Antibody recognition of a Streptomyces Imm33-like domain

The target, an Imm33-like domain-containing protein from Streptomyces, is represented by this sequence: MIDRQRKLCLRVKASYLSVGNVEKIGVSKGVLEDPQWPIHGVRVKPERGTCGWYIWTGKHDPDDPDFFAPVHAKHLFEVRPDICDYLGMSPGWRFLIAPNHEDIWFDQDALKSDH

The starting antibody Fv has these heavy and light variable domains: VH: EVQLVQSGPELKKPGASVKVSCKASGYTFTSYNMNWVRQAPGQGLEWMGWIQTGNGQTTYADDFKGRFVFSLDTSVSTAYLQISSLKAEDTAVYYCERQGNFRNWGQGTLVTVSS VL: DIQVTQSPSSLSASVGDRVTITCITSTDGSAILNWYQQKPGKVPKLLISGASTLQPGVPSRFSGSGSGTDFTLTISSLQPEDVATYYCLQILENIKTFGQGTKVEIK

A model of the two together, with the target as the first chain:
Amino acid sequence: MIDRQRKLCLRVKASYLSVGNVEKIGVSKGVLEDPQWPIHGVRVKPERGTCGWYIWTGKHDPDDPDFFAPVHAKHLFEVRPDICDYLGMSPGWRFLIAPNHEDIWFDQDALKSDH
Amino acid sequence: EVQLVQSGPELKKPGASVKVSCKASGYTFTSYNMNWVRQAPGQGLEWMGWIQTGNGQTTYADDFKGRFVFSLDTSVSTAYLQISSLKAEDTAVYYCERQGNFRNWGQGTLVTVSS
Amino acid sequence: DIQVTQSPSSLSASVGDRVTITCITSTDGSAILNWYQQKPGKVPKLLISGASTLQPGVPSRFSGSGSGTDFTLTISSLQPEDVATYYCLQILENIKTFGQGTKVEIK
Repeated sequence: MIDRQRKLCLRVKASYLSVGNVEKIGVSKGVLEDPQWPIHGVRVKPERGTCGWYIWTGKHDPDDPDFFAPVHAKHLFEVRPDICDYLGMSPGWRFLIAPNHEDIWFDQDALKSDH
Repeated sequence: EVQLVQSGPELKKPGASVKVSCKASGYTFTSYNMNWVRQAPGQGLEWMGWIQTGNGQTTYADDFKGRFVFSLDTSVSTAYLQISSLKAEDTAVYYCERQGNFRNWGQGTLVTVSS
Repeated sequence: DIQVTQSPSSLSASVGDRVTITCITSTDGSAILNWYQQKPGKVPKLLISGASTLQPGVPSRFSGSGSGTDFTLTISSLQPEDVATYYCLQILENIKTFGQGTKVEIK
């Protein structure tokens, strides 16, 4: 798991930042079940108890304060091992994945705090 | 810095063949698949298909099965598009585009087929 | 066979106008829908990925929305440098399908 995360970071030239099992990841409905495609991810600067990852499928609704629900990283790794390789990328990194499609890029705007 | 540099423009007669090259640099060539895209003069973009640079497997869009052949030379990090039995309607700009986490297009290669 | 229908085929608007371009796909589902800008003689540039994710360096006047089969690209206030042809791209099961393109001009 960690070796695959590090290999992905080397491939895309991202810094590695681990995700602890008890750290929280924001996920939308459907992420923990059979995947709706595509799956989006963004890592923002971590806050207390979070690793900075927000992962969703379908249309993102920024006006819904409950769009993301927190889950422990260990649970996500157990249910969605297909996403895990991407989660070692440092804050600022995004991905968009679907069957036979992978898009990974750095977005400096993801590092801006927007409380 | 990822770069895709394509071969220069070609002027051909109907019935001839052409081979367009796309030389990649700034990344591990075999880690990212290569798309080919056609744009006829004054027309839209058409996805032609792709080649898996790690194993050489190809997928062609329906309209490009037959006279269009993708190939590789991994020793020089180069993808190729060969078009046989050229027709006037093959007149177009041909782009290579790296699939995956980088959004890199070659500069395009104009192929002109005229009698 | 996957069909992607983009409209309008061309439009002319004034600087400052709101411009909306639509893309309708023949298949519902878990496809990726991207938007590209192409200026004459230039390679296409990715503006929006996954229907709504603005790409780095793209002005915030560009936005994307939609899901399922109906997608839009919006330019909230058209600028002279936005004169280009715009394409949507659907990615579904390793097949990429471009829309026909929308040519945007200034009145």

The site includes target strand residues R94, L96, A98, H101, D103, W105 and D107, helical R11 and V12, and loop residues K13, W37, P38, P99 and N100. The heavy chain meets target R11, K13, D103 and W105, while the light chain spreads from target W37 and P38 across the strands. Numbering runs sequentially along each chain.

All structures here are modeled, and every effect on binding is a prediction drawn from them, not a measurement. Each design is made from, and compared with, the baseline, meaning the best design up to that point.

The first design carries heavy Y32W, in CDR-H1, and outperforms the starting antibody in silico. Tyrosine lies against target R11; tryptophan keeps that contact and also reaches V12. The larger ring plausibly helps by covering more nonpolar surface on the helix. This design becomes the baseline.

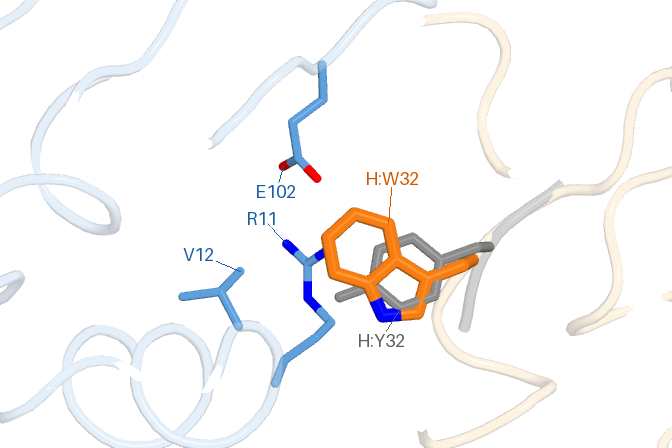
Heavy Y32W beside target R11, V12 and E102, with the old side chain gray, the new one orange and target residues blue. The close-ups each come from a single predicted structure, whose polar contacts are dashed; some don't hold up in repeat predictions, and the text doesn't count them.

Light S49K together with light T53S gives a far poorer predicted binder. Framework S49 grazes target L96 and W105, and T53, in CDR-L2, brushes target R94 and W105. After the edits, no reliable binding arrangement emerges. A long, charged lysine may fit badly beside these nonpolar groups, although the loss of threonine's methyl could also matter.

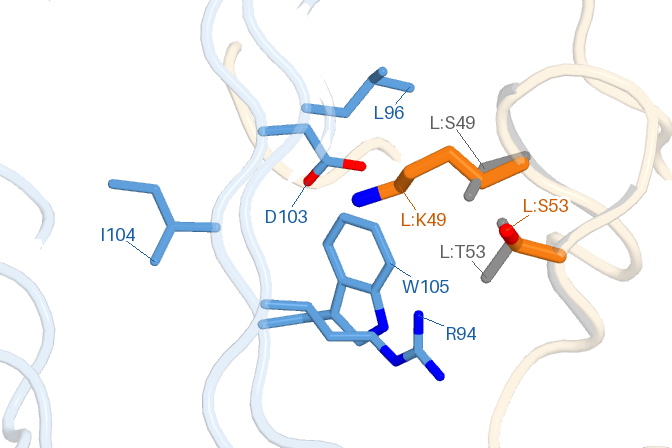
Light S49K and T53S, overlaid on the baseline pose, near target R94, L96 and W105.

With heavy N101H, in CDR-H3, the design underperforms sharply in silico. The asparagine rests against target D103 and hydrogen-bonds to it, whereas the histidine variant cannot be placed with confidence. Histidine can also donate a hydrogen bond, so the difficulty may lie in the bulk and geometry of its ring.

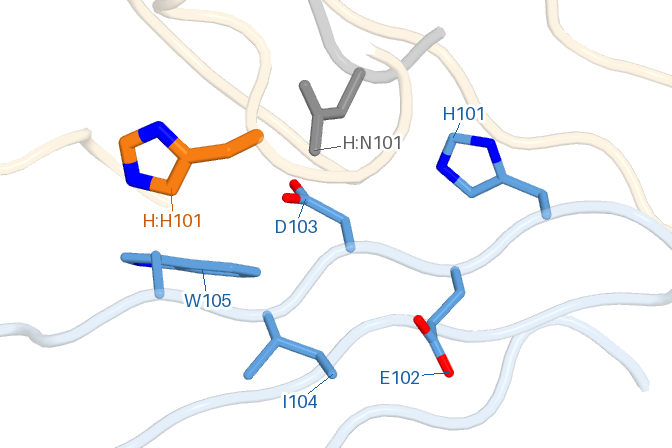
Heavy N101H, overlaid on the baseline pose, near target H101, E102 and D103.

The CDR-L1 edits light S30D and I32L make a much poorer predicted binder. S30 lies against target W37 and hydrogen-bonds to its backbone, while I32 nestles among target P38, L96, A98 and H101. The variant's position is uncertain. Aspartate lacks serine's hydroxyl donor and leucine branches at a different carbon, so either edit could disturb the fit.

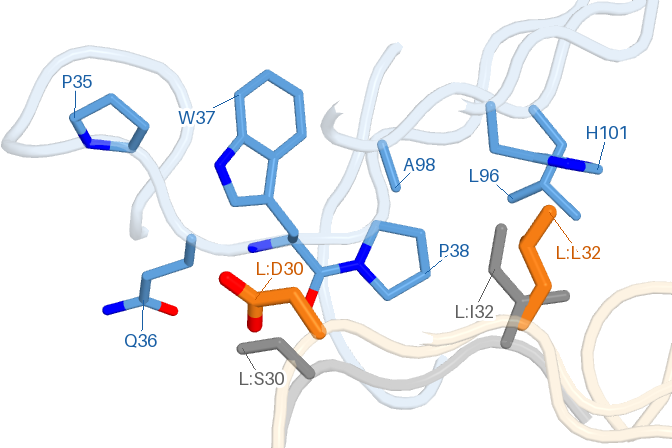
Light S30D and I32L, overlaid on the baseline pose, near target W37, P38, L96 and H101.

Heavy G100T, in CDR-H3, underperforms by a wide margin in silico. Glycine makes glancing contact with target H101; threonine instead skims target E102 and D103, and the antibody shifts on the target. This suggests that the loop needs either glycine's small size or its backbone freedom.

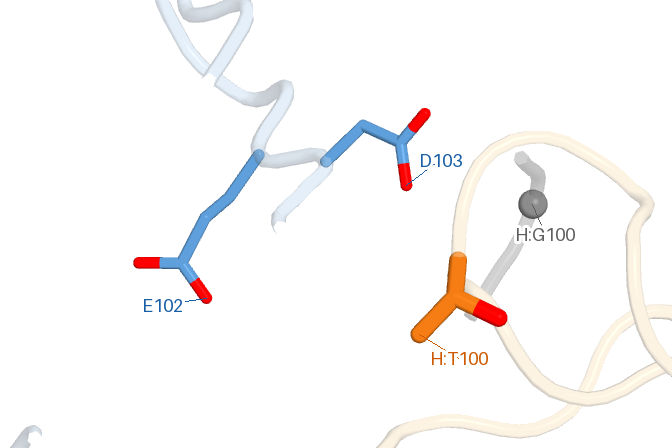
Heavy G100T near target E102 and D103, with the baseline antibody overlaid on the new pose.

A design combining heavy R103F and light E93G is a far poorer predicted binder. R103, in CDR-H3, forms a salt bridge with target D103 and lies against both D103 and W105. Light E93, in CDR-L3, only brushes target P99 and N100. No dependable pose remains. Phenylalanine cannot pair with a carboxylate, a likely cost, though glycine may also loosen the light loop.

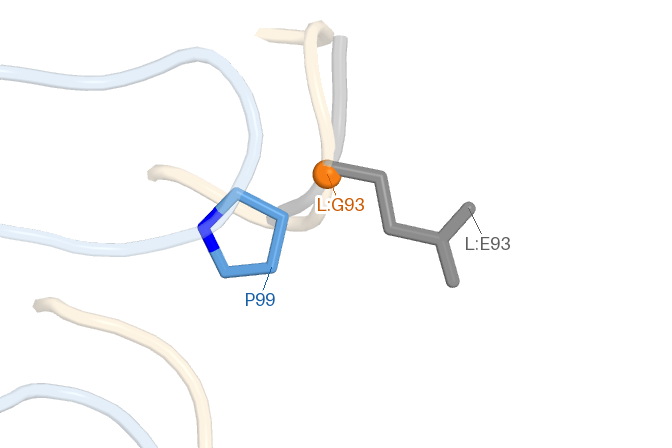
Light E93G, overlaid on the baseline pose, near target P99.

Heavy S31R, in CDR-H1, underperforms severely in silico. The small serine sits against target R11, and with arginine in its place the complex is poorly defined. Bringing a bulky positive side chain up to another arginine probably causes crowding, repulsion or both.

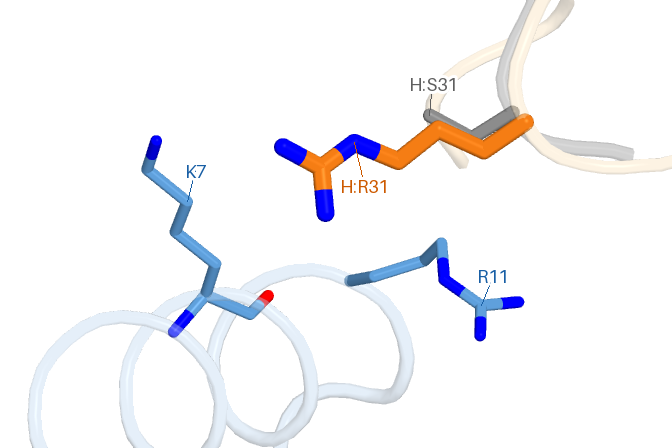
Heavy S31R, overlaid on the baseline pose, near target K7 and R11.

Pairing light S49W with light E93H yields a much poorer predicted binder. The original residues make only marginal contacts, S49 with target L96 and W105 and E93 with target P99 and N100, yet the variant finds no convincing placement. A faint contact need not mean there is room for a ring, though which edit is responsible remains open.

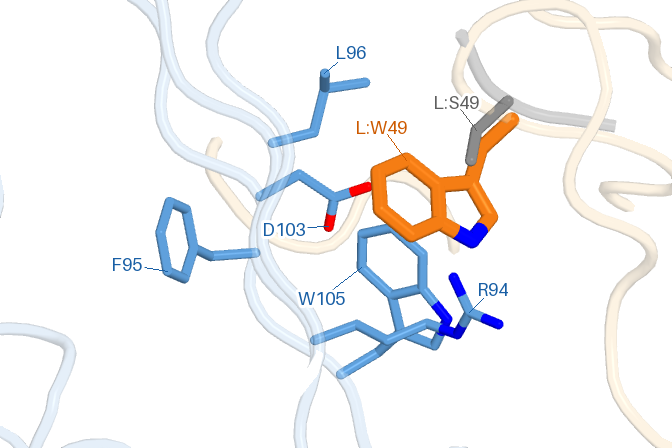
Light S49W, overlaid on the baseline pose, near target R94, L96 and W105.

On its own, heavy R103K underperforms greatly in silico. Arginine engages target D103 and W105, while the lysine variant has no well-defined pose. Since the charge is preserved, the likely difference is arginine's flat guanidinium group, which can share several hydrogen bonds with a carboxylate while lying against an aromatic ring.

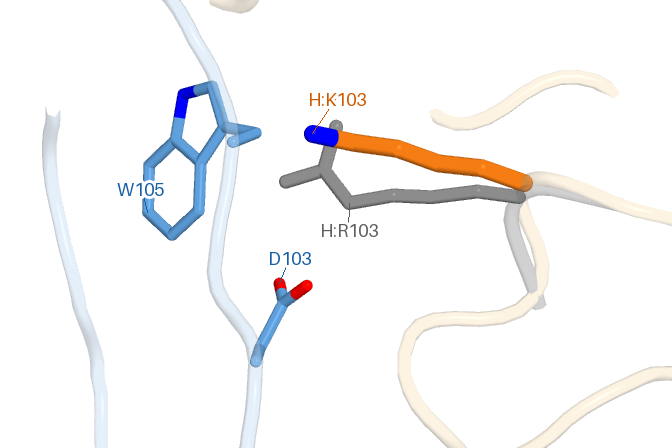
Heavy R103K, overlaid on the baseline pose, near target D103 and W105.

Heavy R103S with light S49E is a far poorer predicted binder, and its placement is unresolved. Serine has neither arginine's charge for target D103 nor its reach toward W105. Glutamate, meanwhile, brings a negative charge to a position bordering target L96 and W105. Both edits could contribute.

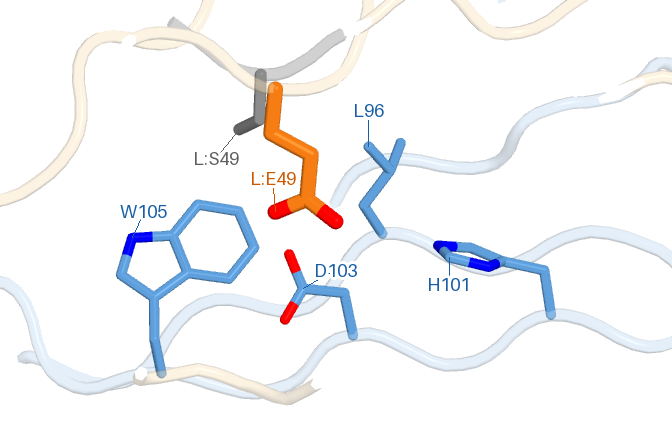
Light S49E, overlaid on the baseline pose, near target L96, D103 and W105.

The design with heavy R103W and light I91H underperforms badly in silico. In the baseline, the arginine pairs with target D103, and I91, in CDR-L3, rests against target H101. The variant settles into no clear arrangement. Tryptophan cannot replace the salt bridge, and histidine puts a polar ring where an aliphatic contact was, but their effects cannot be separated.

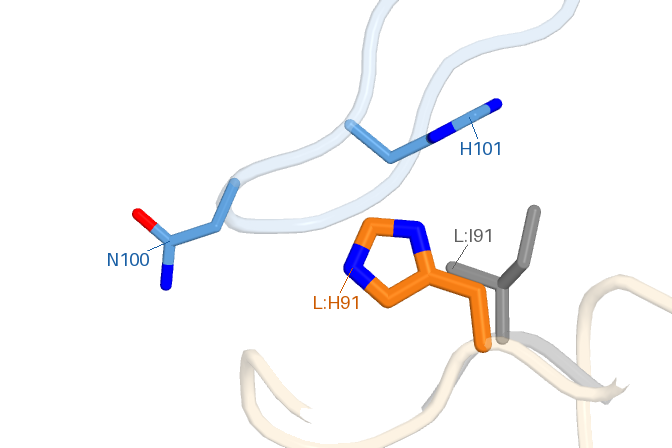
Light I91H, overlaid on the baseline pose, near target N100 and H101.

Light N94D and K96R, both in CDR-L3, together give a better predicted binder. N94 leans on target N100, which the aspartate only grazes. K96 has no consistent target contact, but the arginine hydrogen-bonds to target H101. That new bond is a plausible source of the gain, although neither edit is tested alone. Both pass into the new baseline.

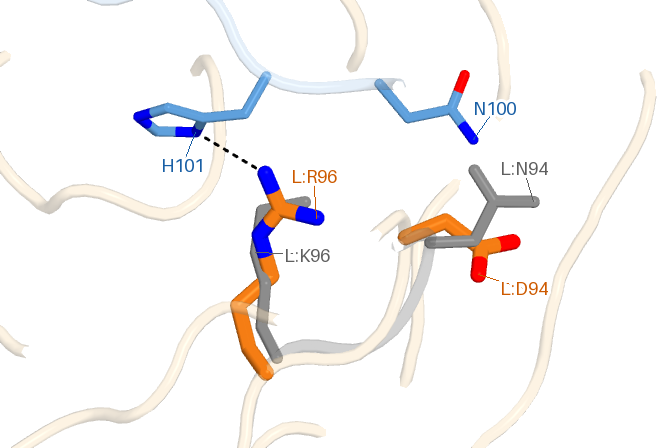
Light N94D and K96R beside target N100 and H101.

Combining heavy R103E with light S30T produces a design that underperforms steeply in silico. The baseline has the arginine against target D103 and W105 and the serine against target W37; the variant lacks a trustworthy pose. Glutamate would turn attraction to target D103 into repulsion, which may mask any effect of threonine's extra methyl.

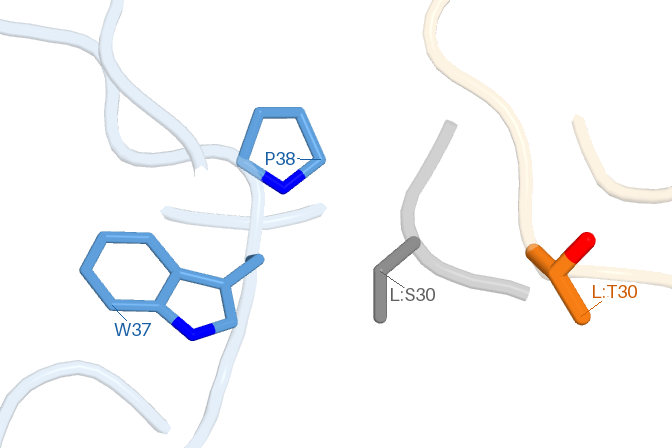
Light S30T, overlaid on the baseline pose, near target W37 and P38.

Heavy R103K, now made alone on the updated baseline, is again a much poorer predicted binder. Arginine's hold on target D103 and W105 gives way to an uncertain complex. The revised CDR-L3 evidently does not compensate for the lysine.

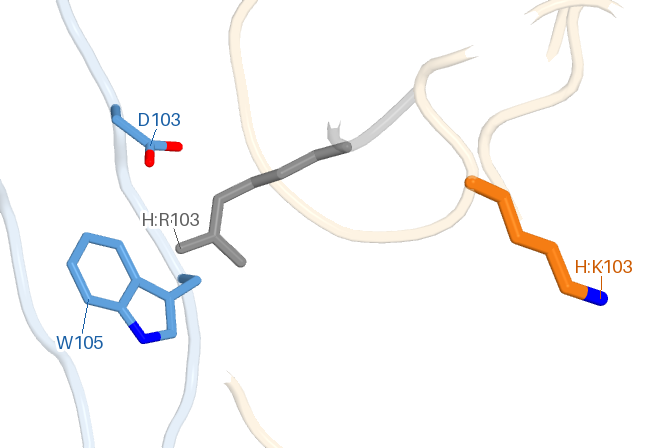
Heavy R103K, overlaid on the updated baseline pose, near target D103 and W105.

Heavy R103K accompanied by light A31N, in CDR-L1, also underperforms by a large margin in silico. Here lysine does form a salt bridge with target D103, but arginine's close packing against D103 and W105 is gone. Light A31 skims target P38, and the asparagine skims both W37 and P38. Although its part is unknown, the result fits the view that heavy position 103 needs shape as well as charge.

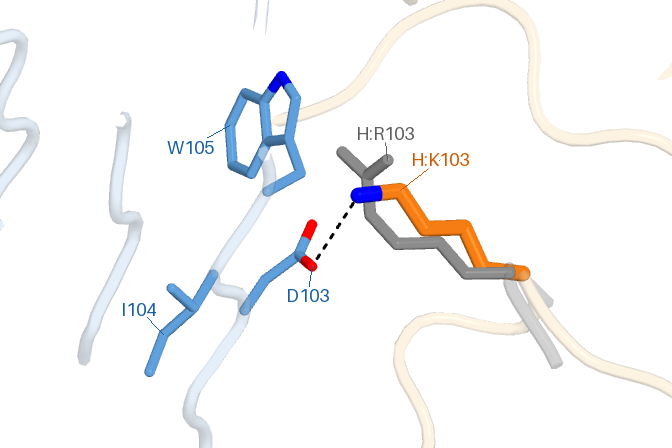
Heavy R103K beside target D103, I104 and W105.

Heavy W32Y, which restores the original tyrosine, combined with heavy N55T in CDR-H2, outperforms the baseline in silico. Tyrosine keeps the contact with target R11 and gives up the one with V12. Neither asparagine nor threonine at heavy position 55 touches the target consistently. The contacts do not explain the gain, and neither edit can be credited alone. This design becomes the baseline.

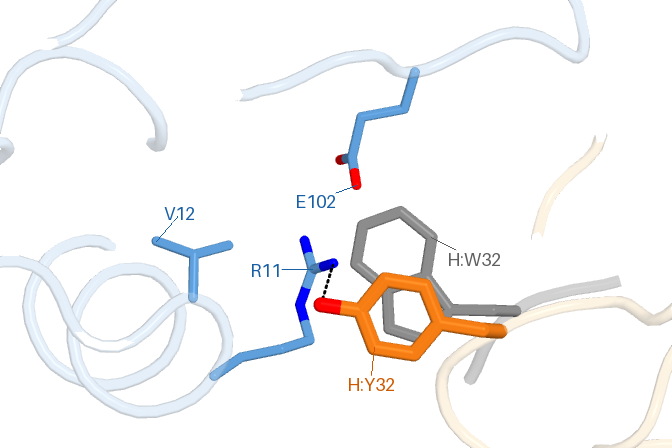
Heavy W32Y beside target R11, V12 and E102.

Light I32M with light T53I is a far poorer predicted binder. Methionine retains isoleucine's contacts with target P38, L96 and H101 and adds A98, while position 53 leaves target R94 for H40 and W105. These contacts offer no clear reason for the decline, and show that touching more of the target does not guarantee a better prediction.

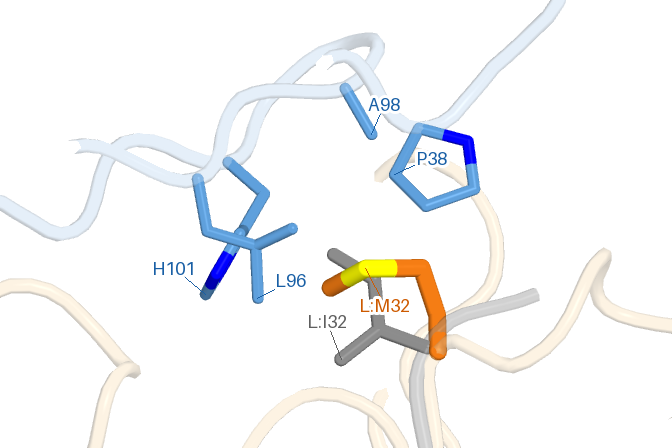
Light I32M among target P38, L96, A98 and H101.

Light I32N paired with light T53E underperforms heavily in silico. I32 sits among target P38, L96 and H101, and T53 against target R94, but the variant cannot be positioned reliably. Glutamate might seem a natural partner for that arginine; any such benefit may be outweighed by placing a polar amide on a largely nonpolar patch.

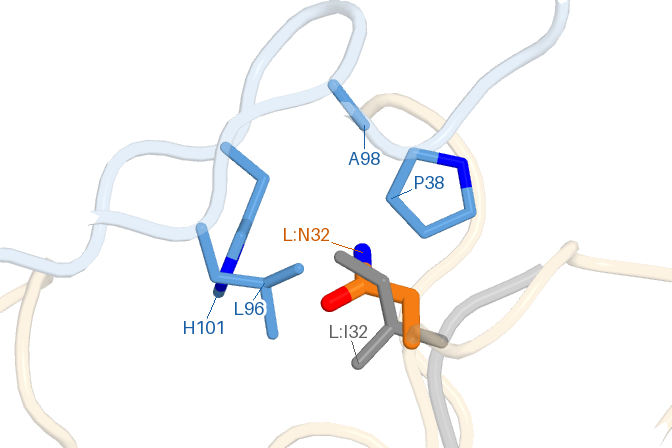
Light I32N, overlaid on the baseline pose, near target P38, L96, A98 and H101.

The best design overall differs from the start by heavy N55T and light N94D and K96R, with heavy position 32 back at tyrosine. It is a far better predicted binder than the starting antibody, and its modeled interface carries moderate confidence. Its sequences are: VH: EVQLVQSGPELKKPGASVKVSCKASGYTFTSYNMNWVRQAPGQGLEWMGWIQTGTGQTTYADDFKGRFVFSLDTSVSTAYLQISSLKAEDTAVYYCERQGNFRNWGQGTLVTVSS VL: DIQVTQSPSSLSASVGDRVTITCITSTDGSAILNWYQQKPGKVPKLLISGASTLQPGVPSRFSGSGSGTDFTLTISSLQPEDVATYYCLQILEDIRTFGQGTKVEIK

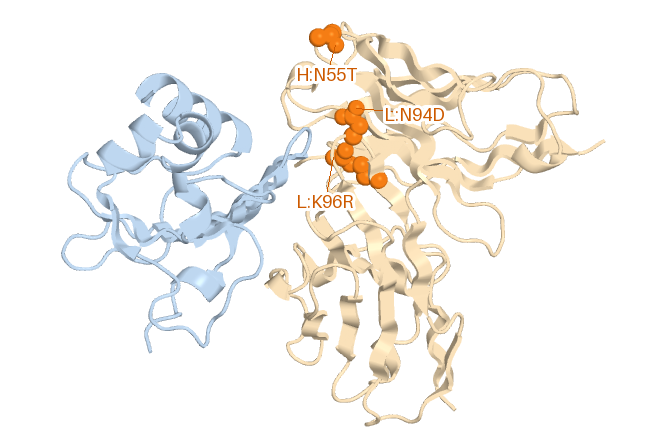
The final complex, with the target pale blue, the antibody pale orange and side chains that differ from the start as orange spheres.

For this target, the predictions favor a CDR-H3 fitted closely around target D103. Heavy R103 supplies a salt bridge and also lies against target W105, heavy N101 adds a hydrogen bond, and heavy G100 is best left without a side chain. At the target helix, they favor a small heavy S31 and an aromatic ring at heavy position 32 against R11, with the backbone of heavy G26 bonding to target K13.

On the light chain, the favored arrangement has branched, nonpolar I32 on target P38, L96 and H101, and I91 on H101. Light T53 meets target R94, light Q55 and P56 cover target W105, and light D94 rests on target N100. Light R96 hydrogen-bonds to target H101 and the backbone of N100.

The predictions argue against replacing heavy R103, even with lysine, enlarging heavy G100 or N101, or setting an arginine at heavy position 31 opposite target R11. Bulky or charged residues at light position 49 and replacements of light I32 also look unfavorable, though that evidence comes only from paired edits.